Interviewer: The target is a DUF2642 domain-containing protein from Paenibacillus.

Target sequence: MYYEAGRPTMPMSSATAVPPGKYMYTPELPHLMQALRPTYWVVTEPVFMDHLLMHVDQKIRLETAAGPLAGTLAGVAVDHVQIDVNGVPHHVRLSQIVYFTKA

Starting nanobody: QVQLQESGGGLVQAGGSLRLSCAASGSILGIRRTGWYRQAPGKLRELVAAINDKGVTMYADSVKGRFTISRDNAKNTVYLQMNSLKAEDTAVYYCNALQLRGGEFVKYWGQGTQVTVSS

Modelled complex:
Amino acid sequence: MYYEAGRPTMPMSSATAVPPGKYMYTPELPHLMQALRPTYWVVTEPVFMDHLLMHVDQKIRLETAAGPLAGTLAGVAVDHVQIDVNGVPHHVRLSQIVYFTKA
Amino acid sequence: QVQLQESGGGLVQAGGSLRLSCAASGSILGIRRTGWYRQAPGKLRELVAAINDKGVTMYADSVKGRFTISRDNAKNTVYLQMNSLKAEDTAVYYCNALQLRGGEFVKYWGQGTQVTVSS
């Protein structure tokens, strides 16, 4: 009775191509890698970055591993910010920021 | 690559209202923040209001409670509703967008629209 009933066609649903081994492969994986075309991969802090983005062109205070900086947040990138301190650009790695506040 | 077109500026009496519009066109994927700046004669350009792609807003203290920023995603348009206008709100208002490109946020600017508040 249940030899076929209620079972998915396993070759098609699990034909996301599980090769011999301890990982899963899908036939779409090469196309996904090509479509992404990444130049670099970095660990990001997307929620922290979103908070920083709301303060672009405002004065902020950064507490960095090397000490405090106060200046205008001039730019944000996925791995660093630019803060202009007394007209001098400082490029501060996100990983080296402990916290920030409004200035 | 991103083009921003402001509209809705003009002359208005103190206490009046205006609504500014900022329509984005071109390669708009990756815009994470859109906002309004203003620049009065002899003053530095200042951020007035901003909205991100999740609907979170911020306002300068000088406009809180009077200005409201909003977004219409279907039209790729951000609005600034300006109520209870004061003479000090007289400025050129610029739309700005922050777009993620190549790992950094690139700034785009509109041409600006004049808002003049008469007493």

Designer: All structures and binding effects here are computed estimates, which experiments would have to confirm.

Interviewer: Numbering each chain sequentially, what does Met58 to Lys do in the nanobody's CDR2?

Designer: Computed binding goes down sharply. Methionine rests against the target's Met54, whereas the lysine mutant has no reliable pose, leaving the cause unclear. The starting nanobody remains the working design until a mutant beats it.

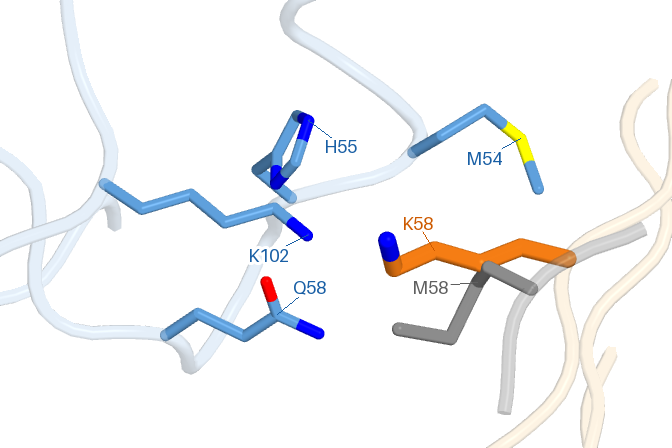
Met58 to Lys near target Met54, His55, Gln58 and Lys102, with the old side chain gray, the new orange and target residues blue. Here and below, any dashes link polar atoms that lie close in one sampled model; a bond that most other predictions lack is treated as absent in the text.

Interviewer: What about Leu100 to Ile in CDR3?

Designer: It is predicted to weaken binding. Both side chains only graze the target's Val78. Elsewhere, binder Met58 gains contact with target Gln58, while binder Lys107 loses its hydrogen bond to the backbone of target Ala74. These small shifts don't clearly explain the loss.

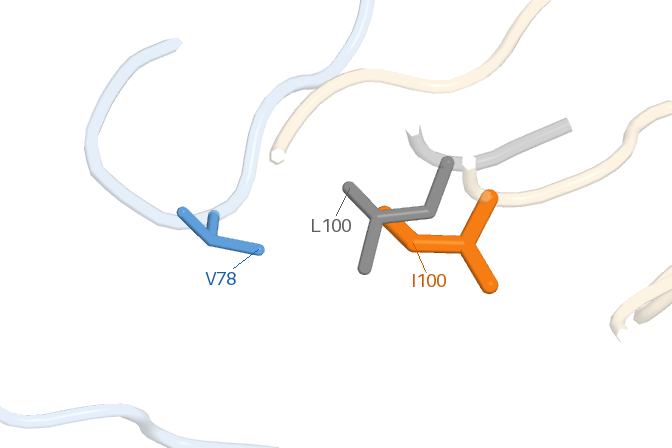
Leu100 to Ile beside target Val78.

Interviewer: And Thr34 to Met in CDR1, with Glu104 to Arg in CDR3?

Designer: Computed binding goes up, and this becomes the working design. Neither residue at 34 steadily touches the target, and Arg104 lies against target Ala77 as glutamate did. Binder Met58 picks up target Gln58, and binder Asp61 forms a salt bridge with target Lys102. The benefit may be indirect, and neither change can be credited alone.

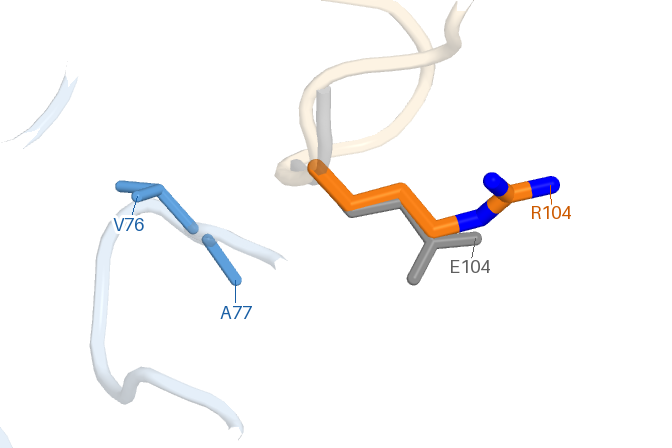
Glu104 to Arg beside target Val76 and Ala77.

Interviewer: How does a mutant with Arg32 to Lys, Asn52 to Asp, Gly103 to Phe and Phe105 to Gly fare?

Designer: It is far inferior by the score. Lys32 keeps the salt bridge to target Asp50, Asp52 still meets target Met54, and Phe103 adds packing on target Val78. But Phe105 lay against the target's Met49, Leu53 and Val76 and made a backbone hydrogen bond to Val76, while glycine hardly reaches the surface. Emptying that hydrophobic site is a plausible cause, though not an isolated one.

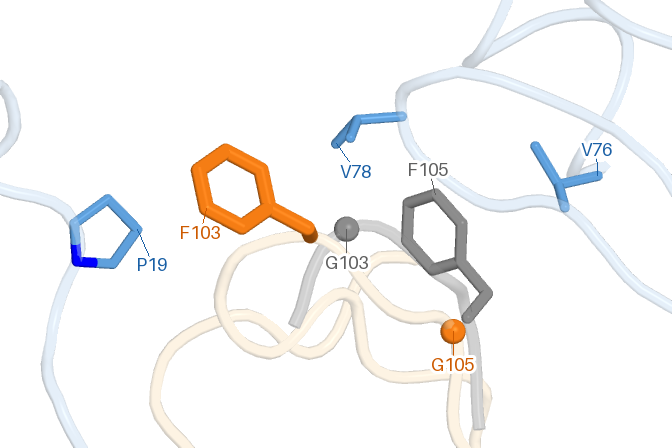
Phe105 to Gly and Gly103 to Phe near target Pro19, Val76 and Val78, with the old binder superimposed on the new pose.

Interviewer: What happens with Arg33 to Met in CDR1?

Designer: That is predicted to impair binding severely. Arginine hydrogen-bonds to the backbone of target Leu53 and Val56 and leans on target Met54. Methionine keeps only the packing, since its side chain cannot donate hydrogen bonds. Binder Tyr37 also moves its hydrogen bond from target Asp57 to the backbone of target Val56. I infer that arginine's polar tip helps anchor the loop.

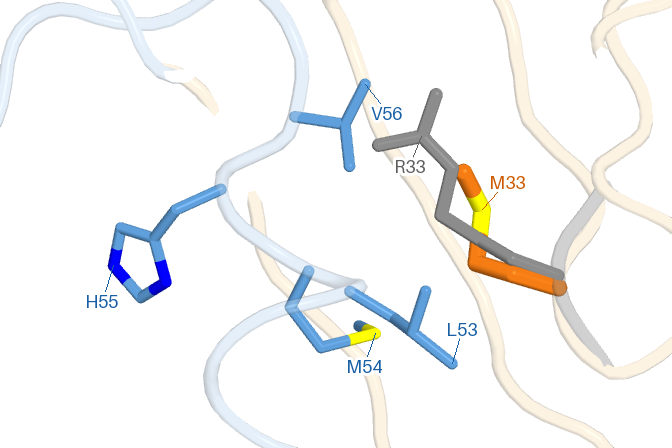
Arg33 to Met beside target Leu53, Met54, His55 and Val56.

Interviewer: Suppose CDR3 takes Leu100 to Gly and Gly103 to Phe.

Designer: The pair is predicted to be very harmful. Phe103 keeps the backbone hydrogen bond to target Val78 and adds side-chain contact, but Gly100 loses leucine's light touch there. The pose shifts, and binder Lys107 lets go of target Ala74. Moving bulk within the loop may alter how it sits.

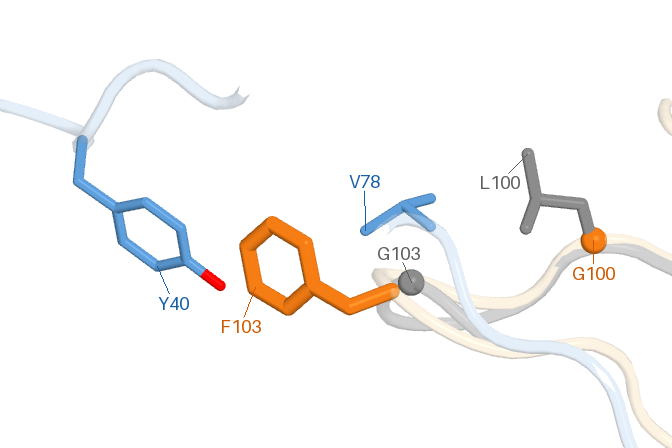
Gly103 to Phe and Leu100 to Gly near target Tyr40 and Val78.

Interviewer: And Asn52 to Phe with Lys54 to Arg, in CDR2?

Designer: Computed binding goes down a long way. Phe52 reaches target Leu53 as well as Met54, but Arg54 gives up lysine's salt bridge to target Asp50 and merely brushes target Met1. Binder Arg33 loses its contacts with target Met54 and Val56, so the new ring may be crowding it.

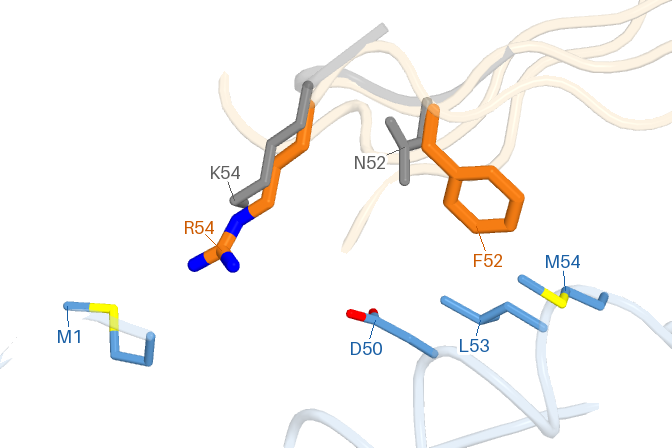
Asn52 to Phe and Lys54 to Arg near target Met1, Asp50, Leu53 and Met54, with the old binder superimposed on the new pose.

Interviewer: What comes of Arg33 to Ile, Leu98 to Ile, Gly103 to Tyr and Arg104 to Phe?

Designer: Together they are predicted to weaken binding greatly, and the pose is uncertain. Isoleucine cannot supply Arg33's hydrogen bonds, which fits the methionine result. However, the binder positions touching target Val56, Val78 and Ala77 also change, so the blame may be shared.

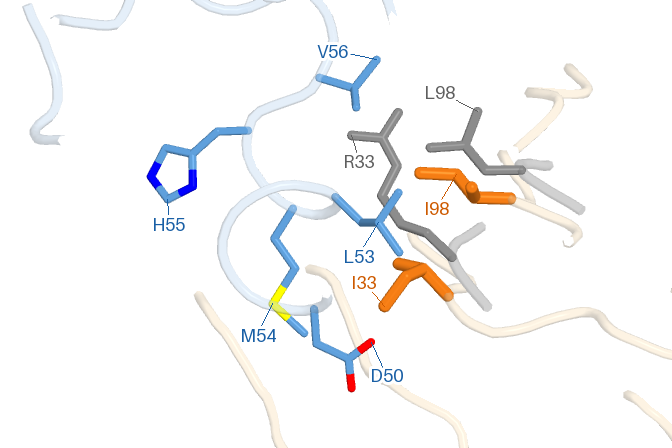
Arg33 to Ile and Leu98 to Ile near target Asp50, Leu53, Met54, His55 and Val56.

Interviewer: Consider Asp53 to Asn, Lys54 to Ser, Val56 to Ser and Arg104 to Glu.

Designer: The set is predicted to be harmless, but brings no gain, so the working design stays. Ser54 loses the salt bridge to target Asp50, while Asn53 removes a negative charge near that same residue, and the two effects may cancel. Ser56 skims target Met54 as valine did, and Glu104 still meets target Ala77. Binder Phe105 loses target Met49, and binder Lys107 loses target Ala74, apparently at little cost.

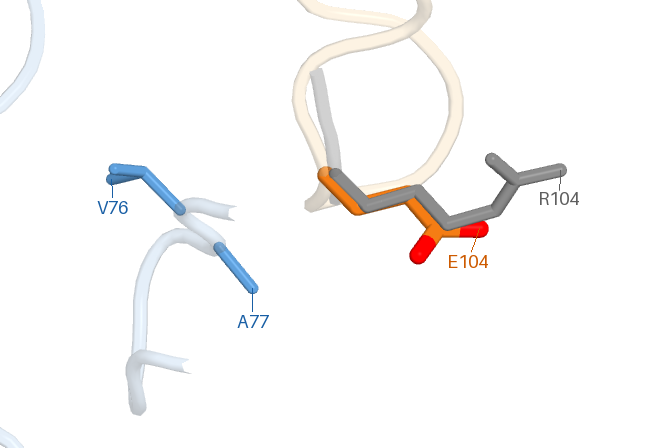
Arg104 to Glu beside target Val76 and Ala77.

Interviewer: What about Asn52 to Trp alone?

Designer: It is predicted to impair binding badly, with no dependable pose. Asparagine fits against target Met54, and there is probably too little room for a large ring, as the phenylalanine mutant also suggests.

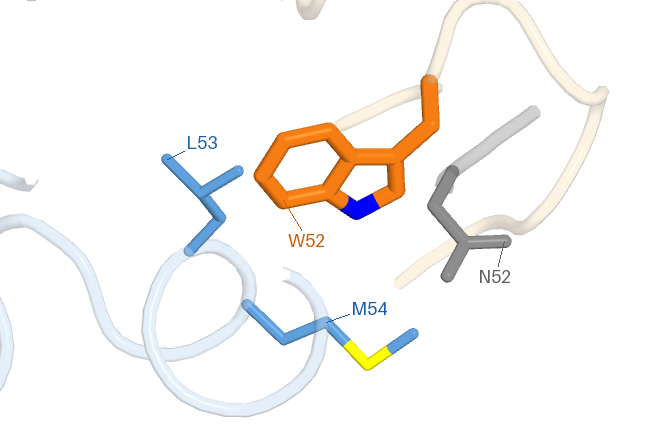
Asn52 to Trp beside target Leu53 and Met54.

Interviewer: And Lys54 to Gly with Val56 to Pro?

Designer: By the score, that mutant is much inferior. Gly54 loses the bridge to target Asp50, Pro56 still only grazes target Met54, and binder Arg33 comes away from that methionine. The bridge was dispensable in the serine mutant, so a distorted CDR2 backbone or the remaining negative charge on binder Asp53 may matter here.

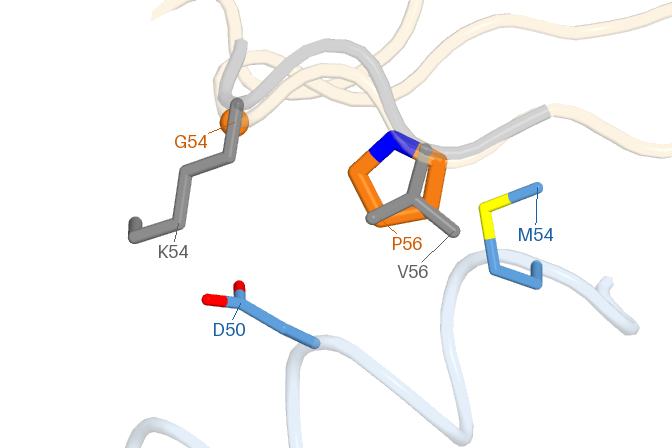
Val56 to Pro and Lys54 to Gly near target Asp50 and Met54.

Interviewer: What follows from Arg32 to His, Met34 to Ser, Lys54 to Asp and Arg104 to Glu?

Designer: Computed binding goes down steeply, and no trustworthy pose emerges. Both of the binder's salt-bridge partners for target Asp50 are replaced, one by a like charge. Repulsion is a reasonable guess, though the other changes could contribute.

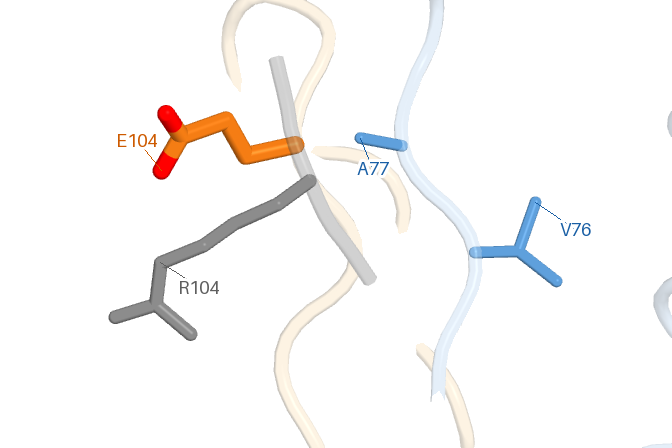
Arg104 to Glu near target Val76 and Ala77, with the mutant superimposed on the working design's pose.

Interviewer: How about Arg32 to Leu, Ile51 to Pro, Leu100 to Phe and Phe105 to Asn?

Designer: These are predicted to be highly harmful, leaving the pose unresolved. Leu32 cannot pair with target Asp50, and the small, polar Asn105 seems a poor match for the hydrophobic patch that phenylalanine covers. The four effects cannot be separated here.

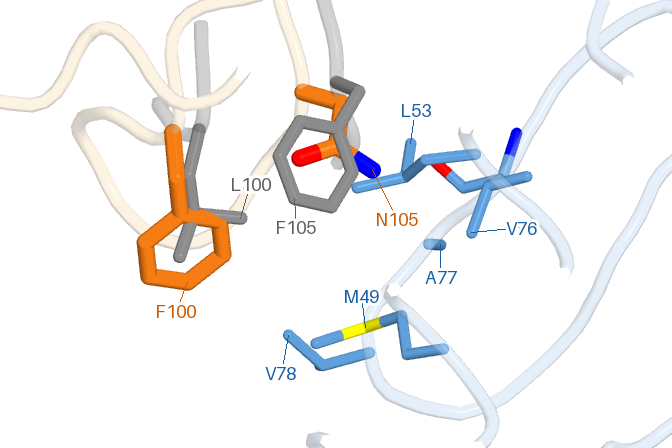
Phe105 to Asn and Leu100 to Phe near target Met49, Leu53, Val76, Ala77 and Val78, with the mutant superimposed on the working design's pose.

Interviewer: And Ile51 to Pro by itself?

Designer: That alone is predicted to weaken binding drastically, again without a reliable pose. Isoleucine scarcely contacts target Met54, so proline probably disrupts the strand leading into CDR2. It could account for the previous result too.

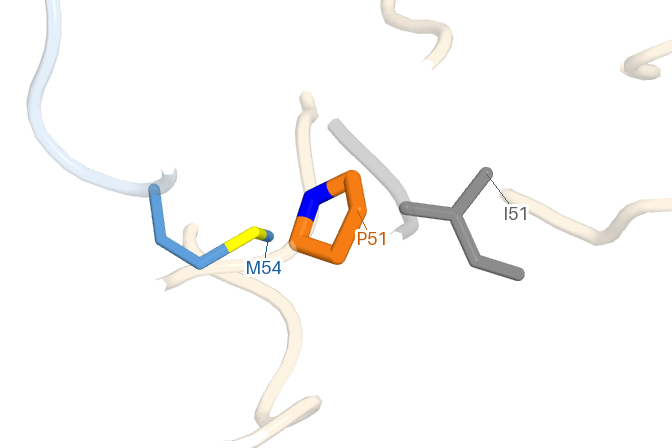
Ile51 to Pro near target Met54, with the mutant superimposed on the working design's pose.

Interviewer: What does Val56 to Trp do in CDR2?

Designer: It is predicted to improve binding, and it joins the working design. Valine only brushes target Met54, whereas tryptophan lies against Asp50 and His51 on the target's helix. Its broad ring likely covers surface that the shorter side chain cannot reach.

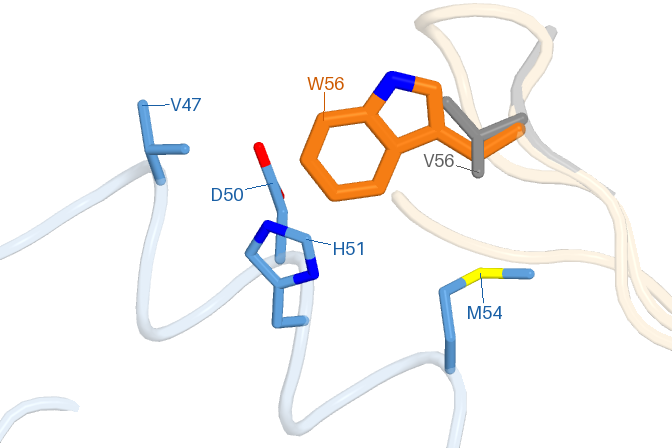
Val56 to Trp beside target Val47, Asp50, His51 and Met54.

Interviewer: Then Asn52 to Thr, Trp56 to Arg, Leu98 to Arg and Arg104 to Ser?

Designer: Computed binding goes down heavily, and the mutant cannot be placed with confidence. The binder loses the ring that lay on the helix, and a charge replaces the leucine resting on target Val56. Either could hurt, but neither is isolated.

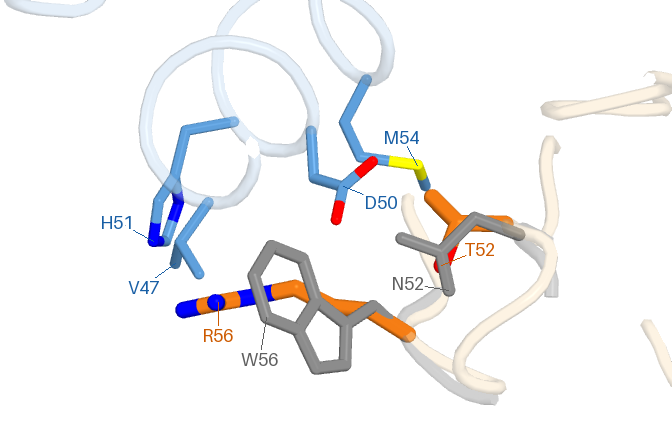
Trp56 to Arg and Asn52 to Thr near target Val47, Asp50, His51 and Met54, with the mutant superimposed on the working design's pose.

Interviewer: And Ile28 to Thr, Gly30 to Arg, Asp53 to Val and Met58 to Lys?

Designer: The combination is predicted to strengthen binding, so all four are kept. Thr28 and Arg30 in CDR1 make no steady target contact, like their predecessors. Val53 removes the negative charge near target Asp50, which may relieve repulsion. Lys58 packs against target Met54 and Gln58 as methionine did, while binder Asp61 loses its bridge to target Lys102. Lysine alone at 58 was predicted to be very harmful in the starting design, so its effect seems to depend on the surrounding residues.

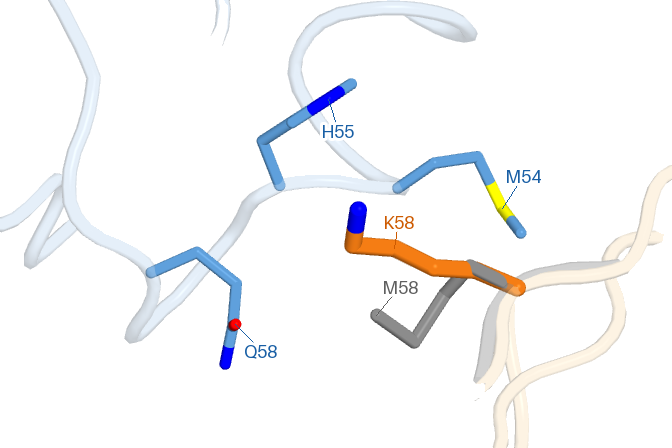
Met58 to Lys beside target Met54, His55 and Gln58.

Interviewer: Which design is best overall?

Designer: That last mutant, which is far superior to the start by the score and has a confidently predicted interface.

Final nanobody: QVQLQESGGGLVQAGGSLRLSCAASGSTLRIRRMGWYRQAPGKLRELVAAINVKGWTKYADSVKGRFTISRDNAKNTVYLQMNSLKAEDTAVYYCNALQLRGGRFVKYWGQGTQVTVSS

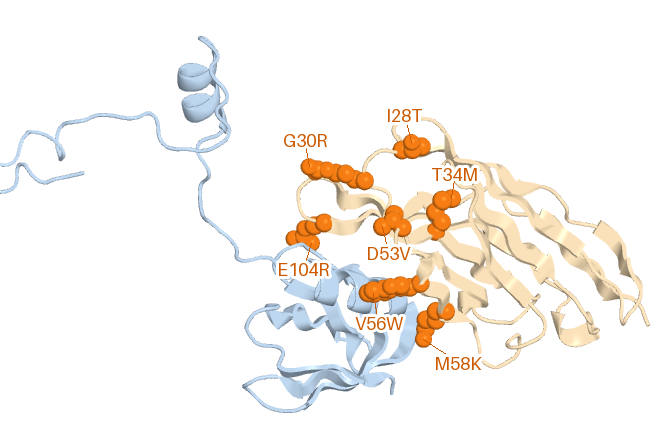
The final complex, with the target pale blue, the binder pale orange and side chains differing from the start as orange spheres.

Interviewer: What does this target want from a binder?

Designer: Around the target's helix, the predictions favor hydrogen bonds from binder Arg33 to the backbone, a compact residue at binder 52, and a broad aromatic such as binder Trp56. Target Asp50 is best met by positive side chains at binder 32 and 54, with no acid at 53, although the bridge from 54 can be spared in some settings.

In CDR3, they favor Phe105 on target Met49, Leu53 and Val76, Leu98 on target Val56, and Leu100 and Gly103 beside target Val78, with backbone hydrogen bonds from binder 103 and 105. Binder Tyr37 and Lys107 hold target Asp57 in the model, though neither is varied. Binder 104 accepts either charge.

They argue against proline at binder 51, large rings at 52 and a nonpolar residue at 33. Small residues at 105 and aromatics at 103 also look unfavorable, but those appear only alongside other changes.